Designing a nanobody against flagellar protein FliS

The target is flagellar protein FliS from Sphingomonadales.

Target sequence: MEGASPHRLVSILYEELQNALAGAIRAREGGQDVAANSQMARAKSILAALEAGLDFDRGGTLATTLCGIYRAMQRQLANTPNDVEKLNEVRSGVANLAESWRALVA

Starting nanobody, numbered sequentially along the chain: QVQLVESGGGLVQAGGSLRLSCAASRSTISLFLMGWYRQAPGKQRELVADILDSGRINYADSVKGRFTIARDNAKNTAYLQMNSLKPEDTAVYYCNAATLKGGILDLWGQGTQVTVSS

Predicted starting complex, target first:
Amino acid sequence: MEGASPHRLVSILYEELQNALAGAIRAREGGQDVAANSQMARAKSILAALEAGLDFDRGGTLATTLCGIYRAMQRQLANTPNDVEKLNEVRSGVANLAESWRALVA
Amino acid sequence: QVQLVESGGGLVQAGGSLRLSCAASRSTISLFLMGWYRQAPGKQRELVADILDSGRINYADSVKGRFTIARDNAKNTAYLQMNSLKPEDTAVYYCNAATLKGGILDLWGQGTQVTVSS
């Protein structure tokens, strides 16, 4: 009865986080602050869900490492929400996570 | 508690069509993802299609061009239109959904039988 849901859901969340960050960047570059703020809110909600979903009892060192990464990304979004260069840094970090996540369980 | 209720399964001849529906028991819950998996006897459960609240869609290669997924976010309902059905589409079809509230919560329906006769 097991599905592949937990790994697939995290992969989907990483893709959606990348999309939200890309949308926020495009909106900032276009001067569309309301649209950018909406995309930022989605990115923050996804990071919060990823952090809340961590299982430290089963995940051990990986869960601790991911927790630190997610919290660092959340701090960056909170501290520099209008800085496109910093948003791109977070976006690149998520892309690296997504690739590592796919390779780890493949 | 949220439950998913599937409907629309049945027996159909090859080349025929069926439309599956999946409704969440509480229309006010926000569902990040809705989709369908299927499991034929003796086989592993496989993804058929899913759709995000953003509208992004993914299909299994075996159903592309024949199946169409859609959702009504206001009703928390997903639909799977299955055209040009083949005997190999015979399976139990399970609705699947996920919410992000309180972490990642994964939901499954009880399944509906689809049988395609030659």

All structures and effects of sequence changes described here are computed predictions, not measurements.

What happens when the starting nanobody takes Leu33 to Trp in CDR1 and Asn58 to Trp in CDR2?

Prediction: The design is a poorer predicted binder, so the starting sequence remains the template. Leu33 and Asn58 only graze the target's Leu9 and Arg8. The tryptophans instead meet its Gly68 and Arg75 in a shifted pose, and the binder's Leu100 leaves target Leu13. The added bulk may not fit the original arrangement, though neither replacement can be blamed alone.

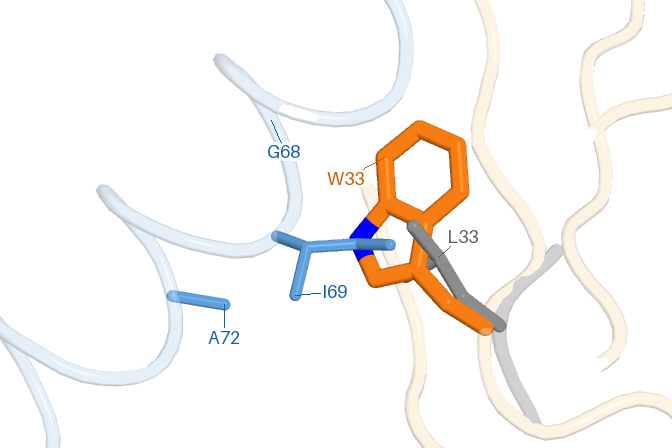
Leu33 to Trp near target Gly68, Ile69 and Ala72, with the old binder laid onto the new pose (old side chain gray, new one orange, target residues blue). Each close-up shows one of several predicted models, with close polar atoms joined by dashes; some don't hold up in repeat predictions, and the text doesn't count them.

What does Asp106 to Ser in CDR3 do?

Prediction: Predicted binding is about the same, and the template stays. Asp106 brushes target Leu9, and serine brushes Leu9 and Ala4, so the lost charge seems to matter little in this template.

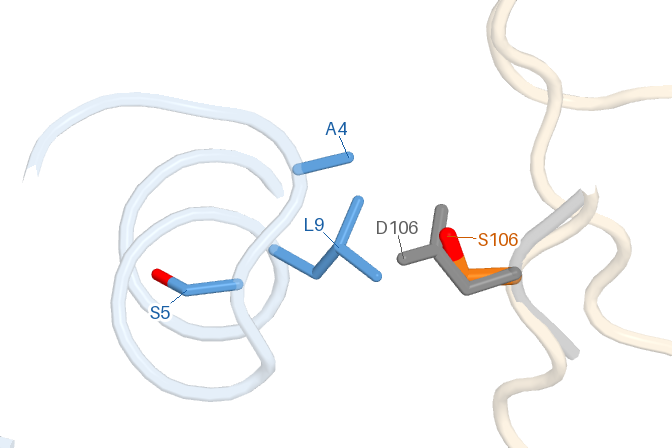
Asp106 to Ser, with target Ala4, Ser5 and Leu9.

How does Leu52 to Val in CDR2 fare?

Prediction: This gives a better predicted binder, which becomes the template. Leucine lies against target Ile12 and Glu16, while valine keeps only Glu16. The binder's Phe32 now reaches target Leu9, and its Asp106 hydrogen-bonds to the backbone of target Gly3. The shorter side chain may let the surfaces settle together, outweighing two costs: binder Ile104 leaves target Leu13, and binder Asp53 nears the like-charged target Glu16.

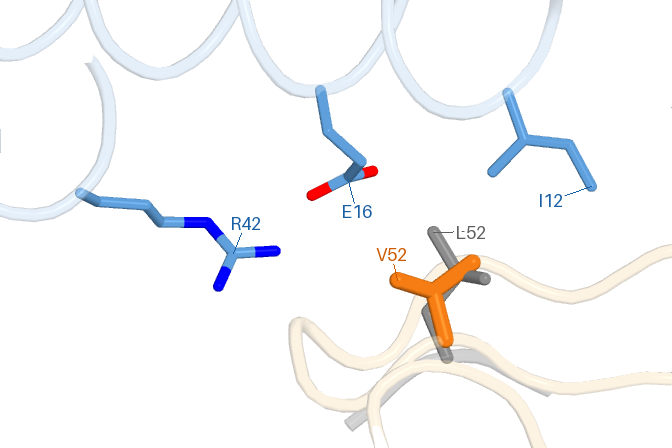
Leu52 to Val, with target Ile12, Glu16 and Arg42.

What follows from Ile104 to Arg in CDR3?

Prediction: The design is neither a better nor a poorer predicted binder, and it is set aside. Isoleucine rests on target Leu9, whereas arginine finds no lasting partner. The binder's Phe32 and Leu100 lose target Leu9 and Leu13, and its Tyr94 gains Met1. It is unclear why these losses cost so little.

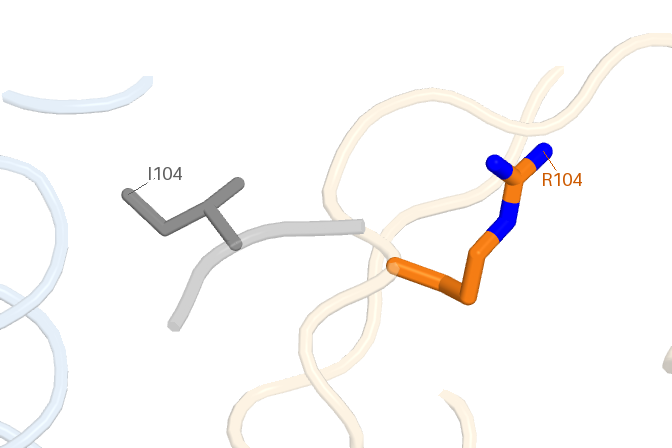
Ile104 to Arg, with the old binder laid onto the new pose and no target residue close enough to draw.

What is the effect of Leu33 to Met?

Prediction: Little changes in predicted binding, so Leu33 stays. Leucine now sits against target Ile12, while methionine only skims Ile12 and Leu9. The binder's Ala98 and Ile104 gain target Leu9 and Leu13, but its Asp106 and Trp108 lose Gly3 and Glu2. These shifts may roughly cancel.

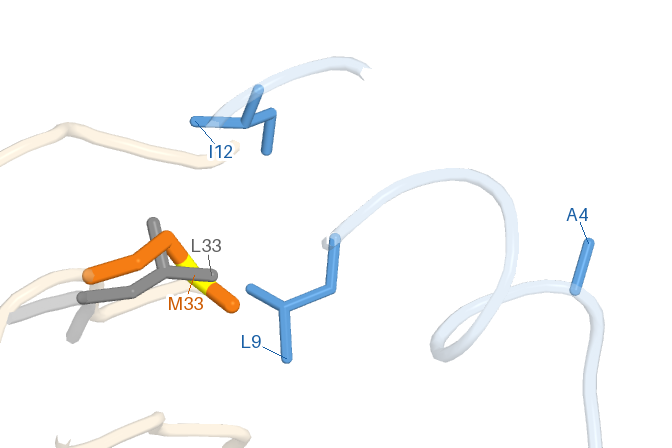
Leu33 to Met, with target Ala4, Leu9 and Ile12.

What happens with Lys101 to Arg and Ile104 to Arg together in CDR3?

Prediction: The pair leaves predicted binding about level and is not kept. Neither lysine nor arginine at 101 holds a target residue. Position 104 again gives up target Leu9 without a new partner, and binder Leu100 loses target Leu13.

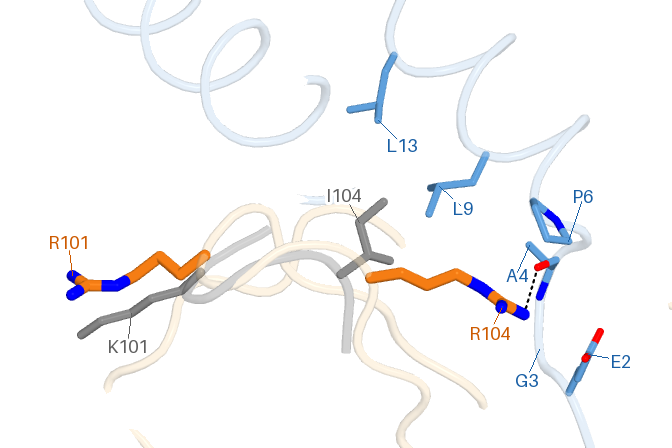
Lys101 to Arg and Ile104 to Arg, with target Glu2, Gly3, Ala4, Pro6, Leu9 and Leu13.

How does Gly103 to Asn in CDR3 compare with the template?

Prediction: The two are comparable predicted binders, and glycine stays. It just reaches target Ala52, while asparagine makes no consistent contact, suggesting a peripheral position. Binder Phe32 and Leu100 lose target Leu9 and Leu13 without evident penalty.

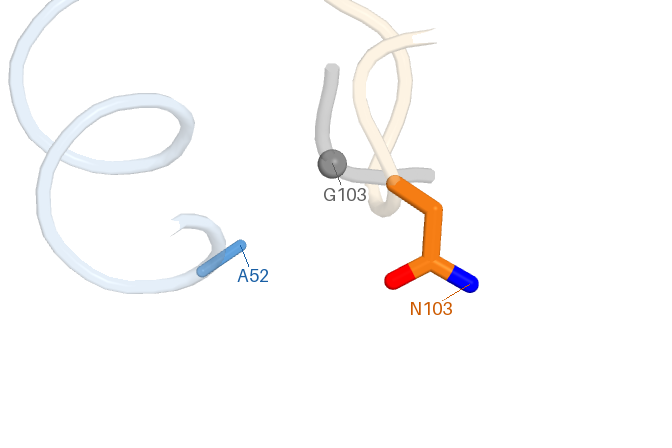
Gly103 to Asn, with target Ala52.

What comes of Asn58 to Thr in CDR2 with Ala98 to Leu in CDR3?

Prediction: A better predicted binder results, and both replacements enter the template. Asn58 hardly meets target Arg8, but threonine hydrogen-bonds to it. Ala98 has no stable contact, but leucine is long enough to pack against the hydrophobic target Leu9. Either or both could explain the gain. It comes even though binder Phe32 and Leu33 lose target Leu9 and Ile12, and binder Arg56 loses its salt bridge to Glu16 and approaches the like-charged Arg8.

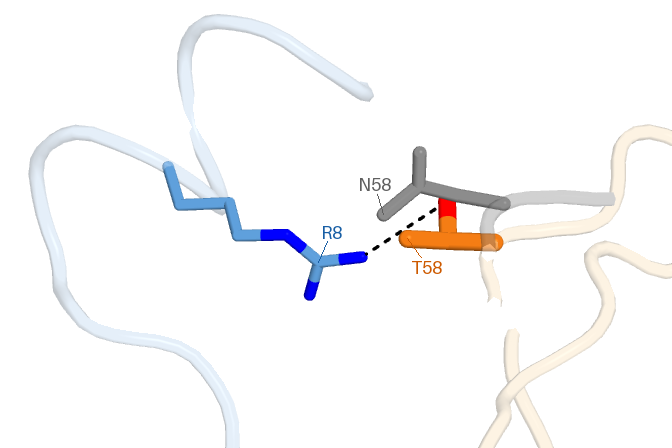
Asn58 to Thr, with target Arg8.

What does Ile104 to Arg do in the template carrying Thr58 and Leu98?

Prediction: Here it makes a better predicted binder and is carried forward. Isoleucine contacts target Leu9 and Ala49. Arginine keeps Leu9, lies along Glu2 and forms a salt bridge with it, and hydrogen-bonds to the backbone of Ala4. Binder Phe32 regains target Leu9, while binder Asp106 bonds to Gly3 and takes over from Trp108 against Glu2. Since the same replacement was neutral earlier, Thr58, Leu98 or both probably help position arginine to reach the target's N-terminal loop.

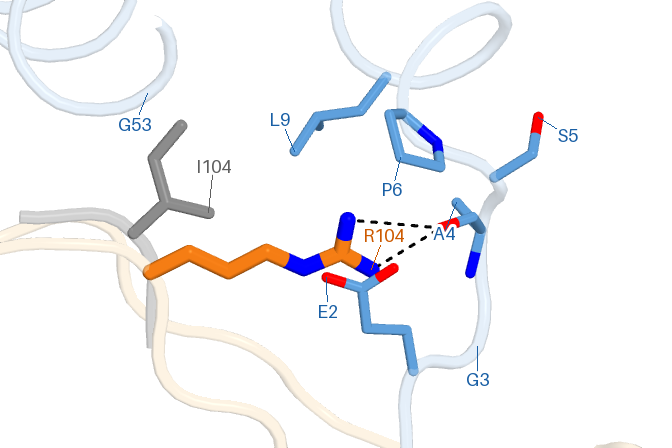
Ile104 to Arg, with target Glu2, Gly3, Ala4, Ser5, Pro6, Leu9 and Gly53.

What happens with Asp106 to Gln?

Prediction: The result is a poorer predicted binder, so Asp106 remains. Glutamine preserves the hydrogen bond to the target's Gly3 backbone but not the packing on Glu2. Binder Arg104 loses its Glu2 salt bridge, and Phe32 loses target Leu9. Aspartate may help orient Arg104, a role it could not have had when serine was tolerated.

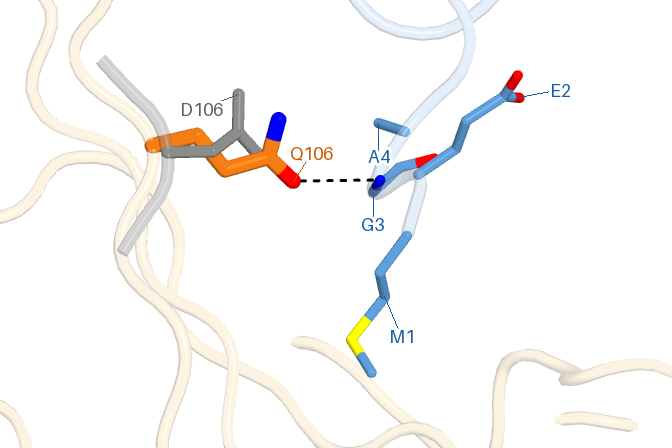
Asp106 to Gln, with target Met1, Glu2, Gly3 and Ala4.

How does Asn96 to Ser at the base of CDR3 fare?

Prediction: This design is a poorer predicted binder and is dropped. Asparagine lightly touches target Gly3, serine has no regular contact, and binder Asp106 comes off target Glu2. So faint a contact hardly explains the decline, but Asn96 may support the surrounding loop.

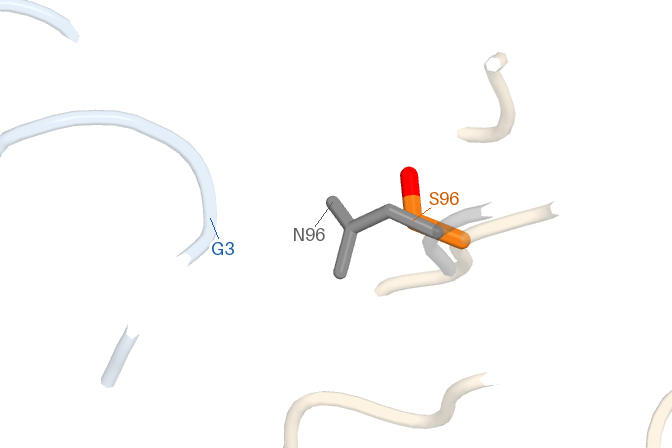
Asn96 to Ser, with target Gly3.

What is the effect of Phe32 to Trp in CDR1?

Prediction: Tryptophan makes a far poorer predicted binder, and the template keeps Phe32. Phenylalanine spans target Leu9, Ile12, Leu13 and Glu16, while tryptophan retains only Ile12 and Leu13. The binder's Tyr37, Leu100 and Arg104 also lose contacts with target Gly3, Leu13 and Glu2. The larger ring probably fits this helical surface badly and unsettles the wider interface.

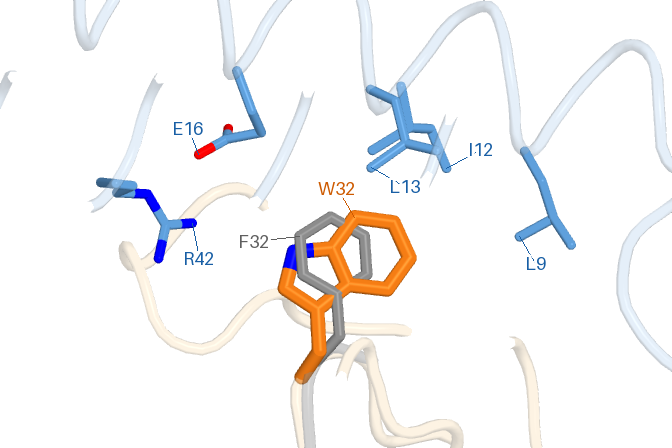
Phe32 to Trp, with target Leu9, Ile12, Leu13, Glu16 and Arg42.

What follows from Val52 to Asn with Leu98 to Trp?

Prediction: The pair yields a far poorer predicted binder and is discarded. Val52 and Leu98 rest against target Glu16 and Leu9, but the new design cannot be placed reliably on the target. Polarity at 52, bulk at 98 or both may be responsible.

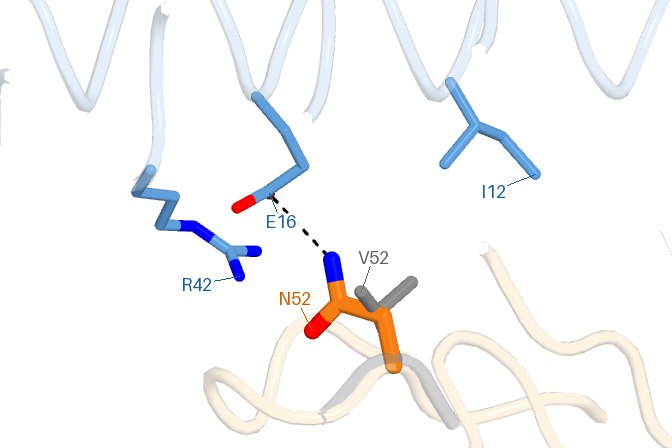
Val52 to Asn, with target Ile12, Glu16 and Arg42.

What comes of Asp53 to Tyr in CDR2 with Asp106 to Arg?

Prediction: Predicted binding is far poorer, and both aspartates stay. Tyrosine packs against target Arg42 but cannot replace Asp53's salt bridge to it. Arg106 touches target Gly3 without Asp106's backbone hydrogen bond or Glu2 contact. Binder Phe32, Tyr37 and Arg104 also lose contacts. Losing these polar links plausibly outweighs relieving the repulsion between Asp53 and target Glu16, though the replacements cannot be judged separately.

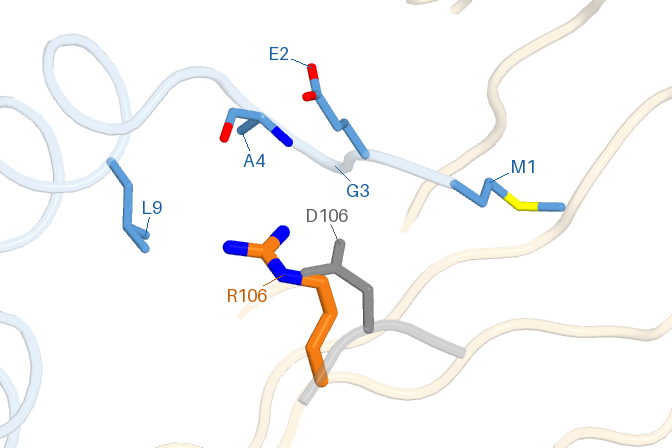
Asp106 to Arg, with target Met1, Glu2, Gly3, Ala4 and Leu9.

What do Ser54 to His and Arg56 to His in CDR2 do?

Prediction: They give a poorer predicted binder, leaving the template as it is. Ser54 hydrogen-bonds to target Glu16, whereas His54 leans on Arg42. His56 still packs against target Glu15, but offers a hydrogen bond in place of arginine's salt bridge. Binder Leu98 also loses target Leu9. Mostly uncharged histidines may suit these acidic residues less well.

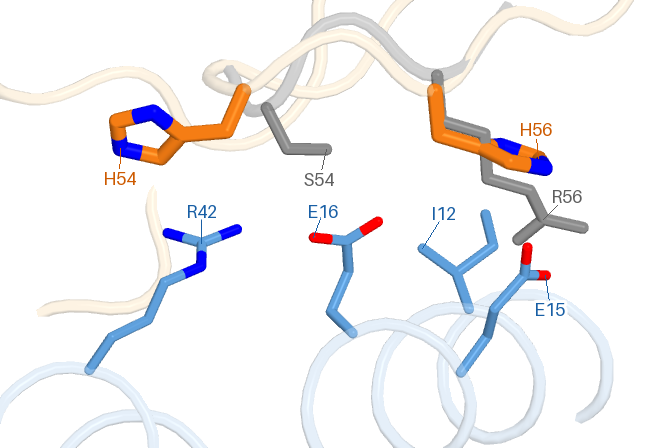
Ser54 to His and Arg56 to His, with target Ile12, Glu15, Glu16 and Arg42.

What happens with Arg104 to Asn?

Prediction: With asparagine the design is a poorer predicted binder, so Arg104 stays. A hydrogen bond to the target's Ala49 backbone replaces arginine's contacts with Glu2, Ala4 and Leu9. Binder Asp106 lets go of target Glu2 and Gly3, and Phe32 leaves Leu9. Asparagine probably lacks the reach and charge to hold the N-terminal loop.

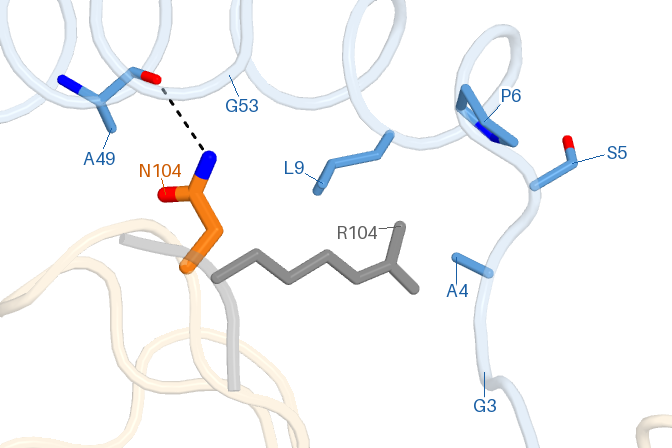
Arg104 to Asn, with target Gly3, Ala4, Ser5, Pro6, Leu9, Ala49 and Gly53.

The best design overall carries Leu52 to Val, Asn58 to Thr, Ala98 to Leu and Ile104 to Arg. It is a far better predicted binder than the start, with a confidently modelled interface.

Final sequence: QVQLVESGGGLVQAGGSLRLSCAASRSTISLFLMGWYRQAPGKQRELVADIVDSGRITYADSVKGRFTIARDNAKNTAYLQMNSLKPEDTAVYYCNALTLKGGRLDLWGQGTQVTVSS

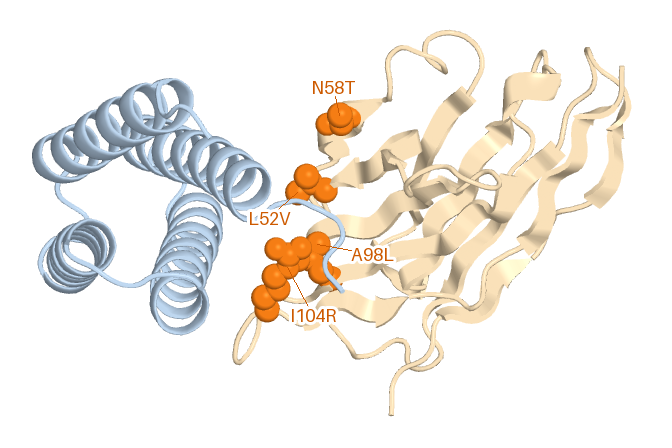
The final complex, with the target pale blue, the binder pale orange and side chains that differ from the start as orange spheres.

The predictions favor a binder that covers the target's helical Leu9, Ile12, Leu13 and Ala49 with hydrophobic side chains of fitting size: Phe32, Leu98 and Leu100, with a compact Val52 against target Glu16. Around this patch they favor matched charges and hydrogen bonds: binder Asp50 and Thr58 for target Arg8, Asp53 for Arg42, Ser54 for Glu16 and Arg56 for Glu15. At the target's N-terminal loop, they favor a long, positive Arg104 for Glu2, once Thr58 and Leu98 are present, along with backbone hydrogen bonds from binder Tyr37, Asp106 and Trp108.

They disfavor tryptophan at binder position 32, serine at 96, asparagine at 104 and glutamine at 106. Tryptophans at 33 and 58, Asn52 with Trp98, Tyr53 with Arg106, and histidines at 54 and 56 are also best avoided, although these are judged only as pairs.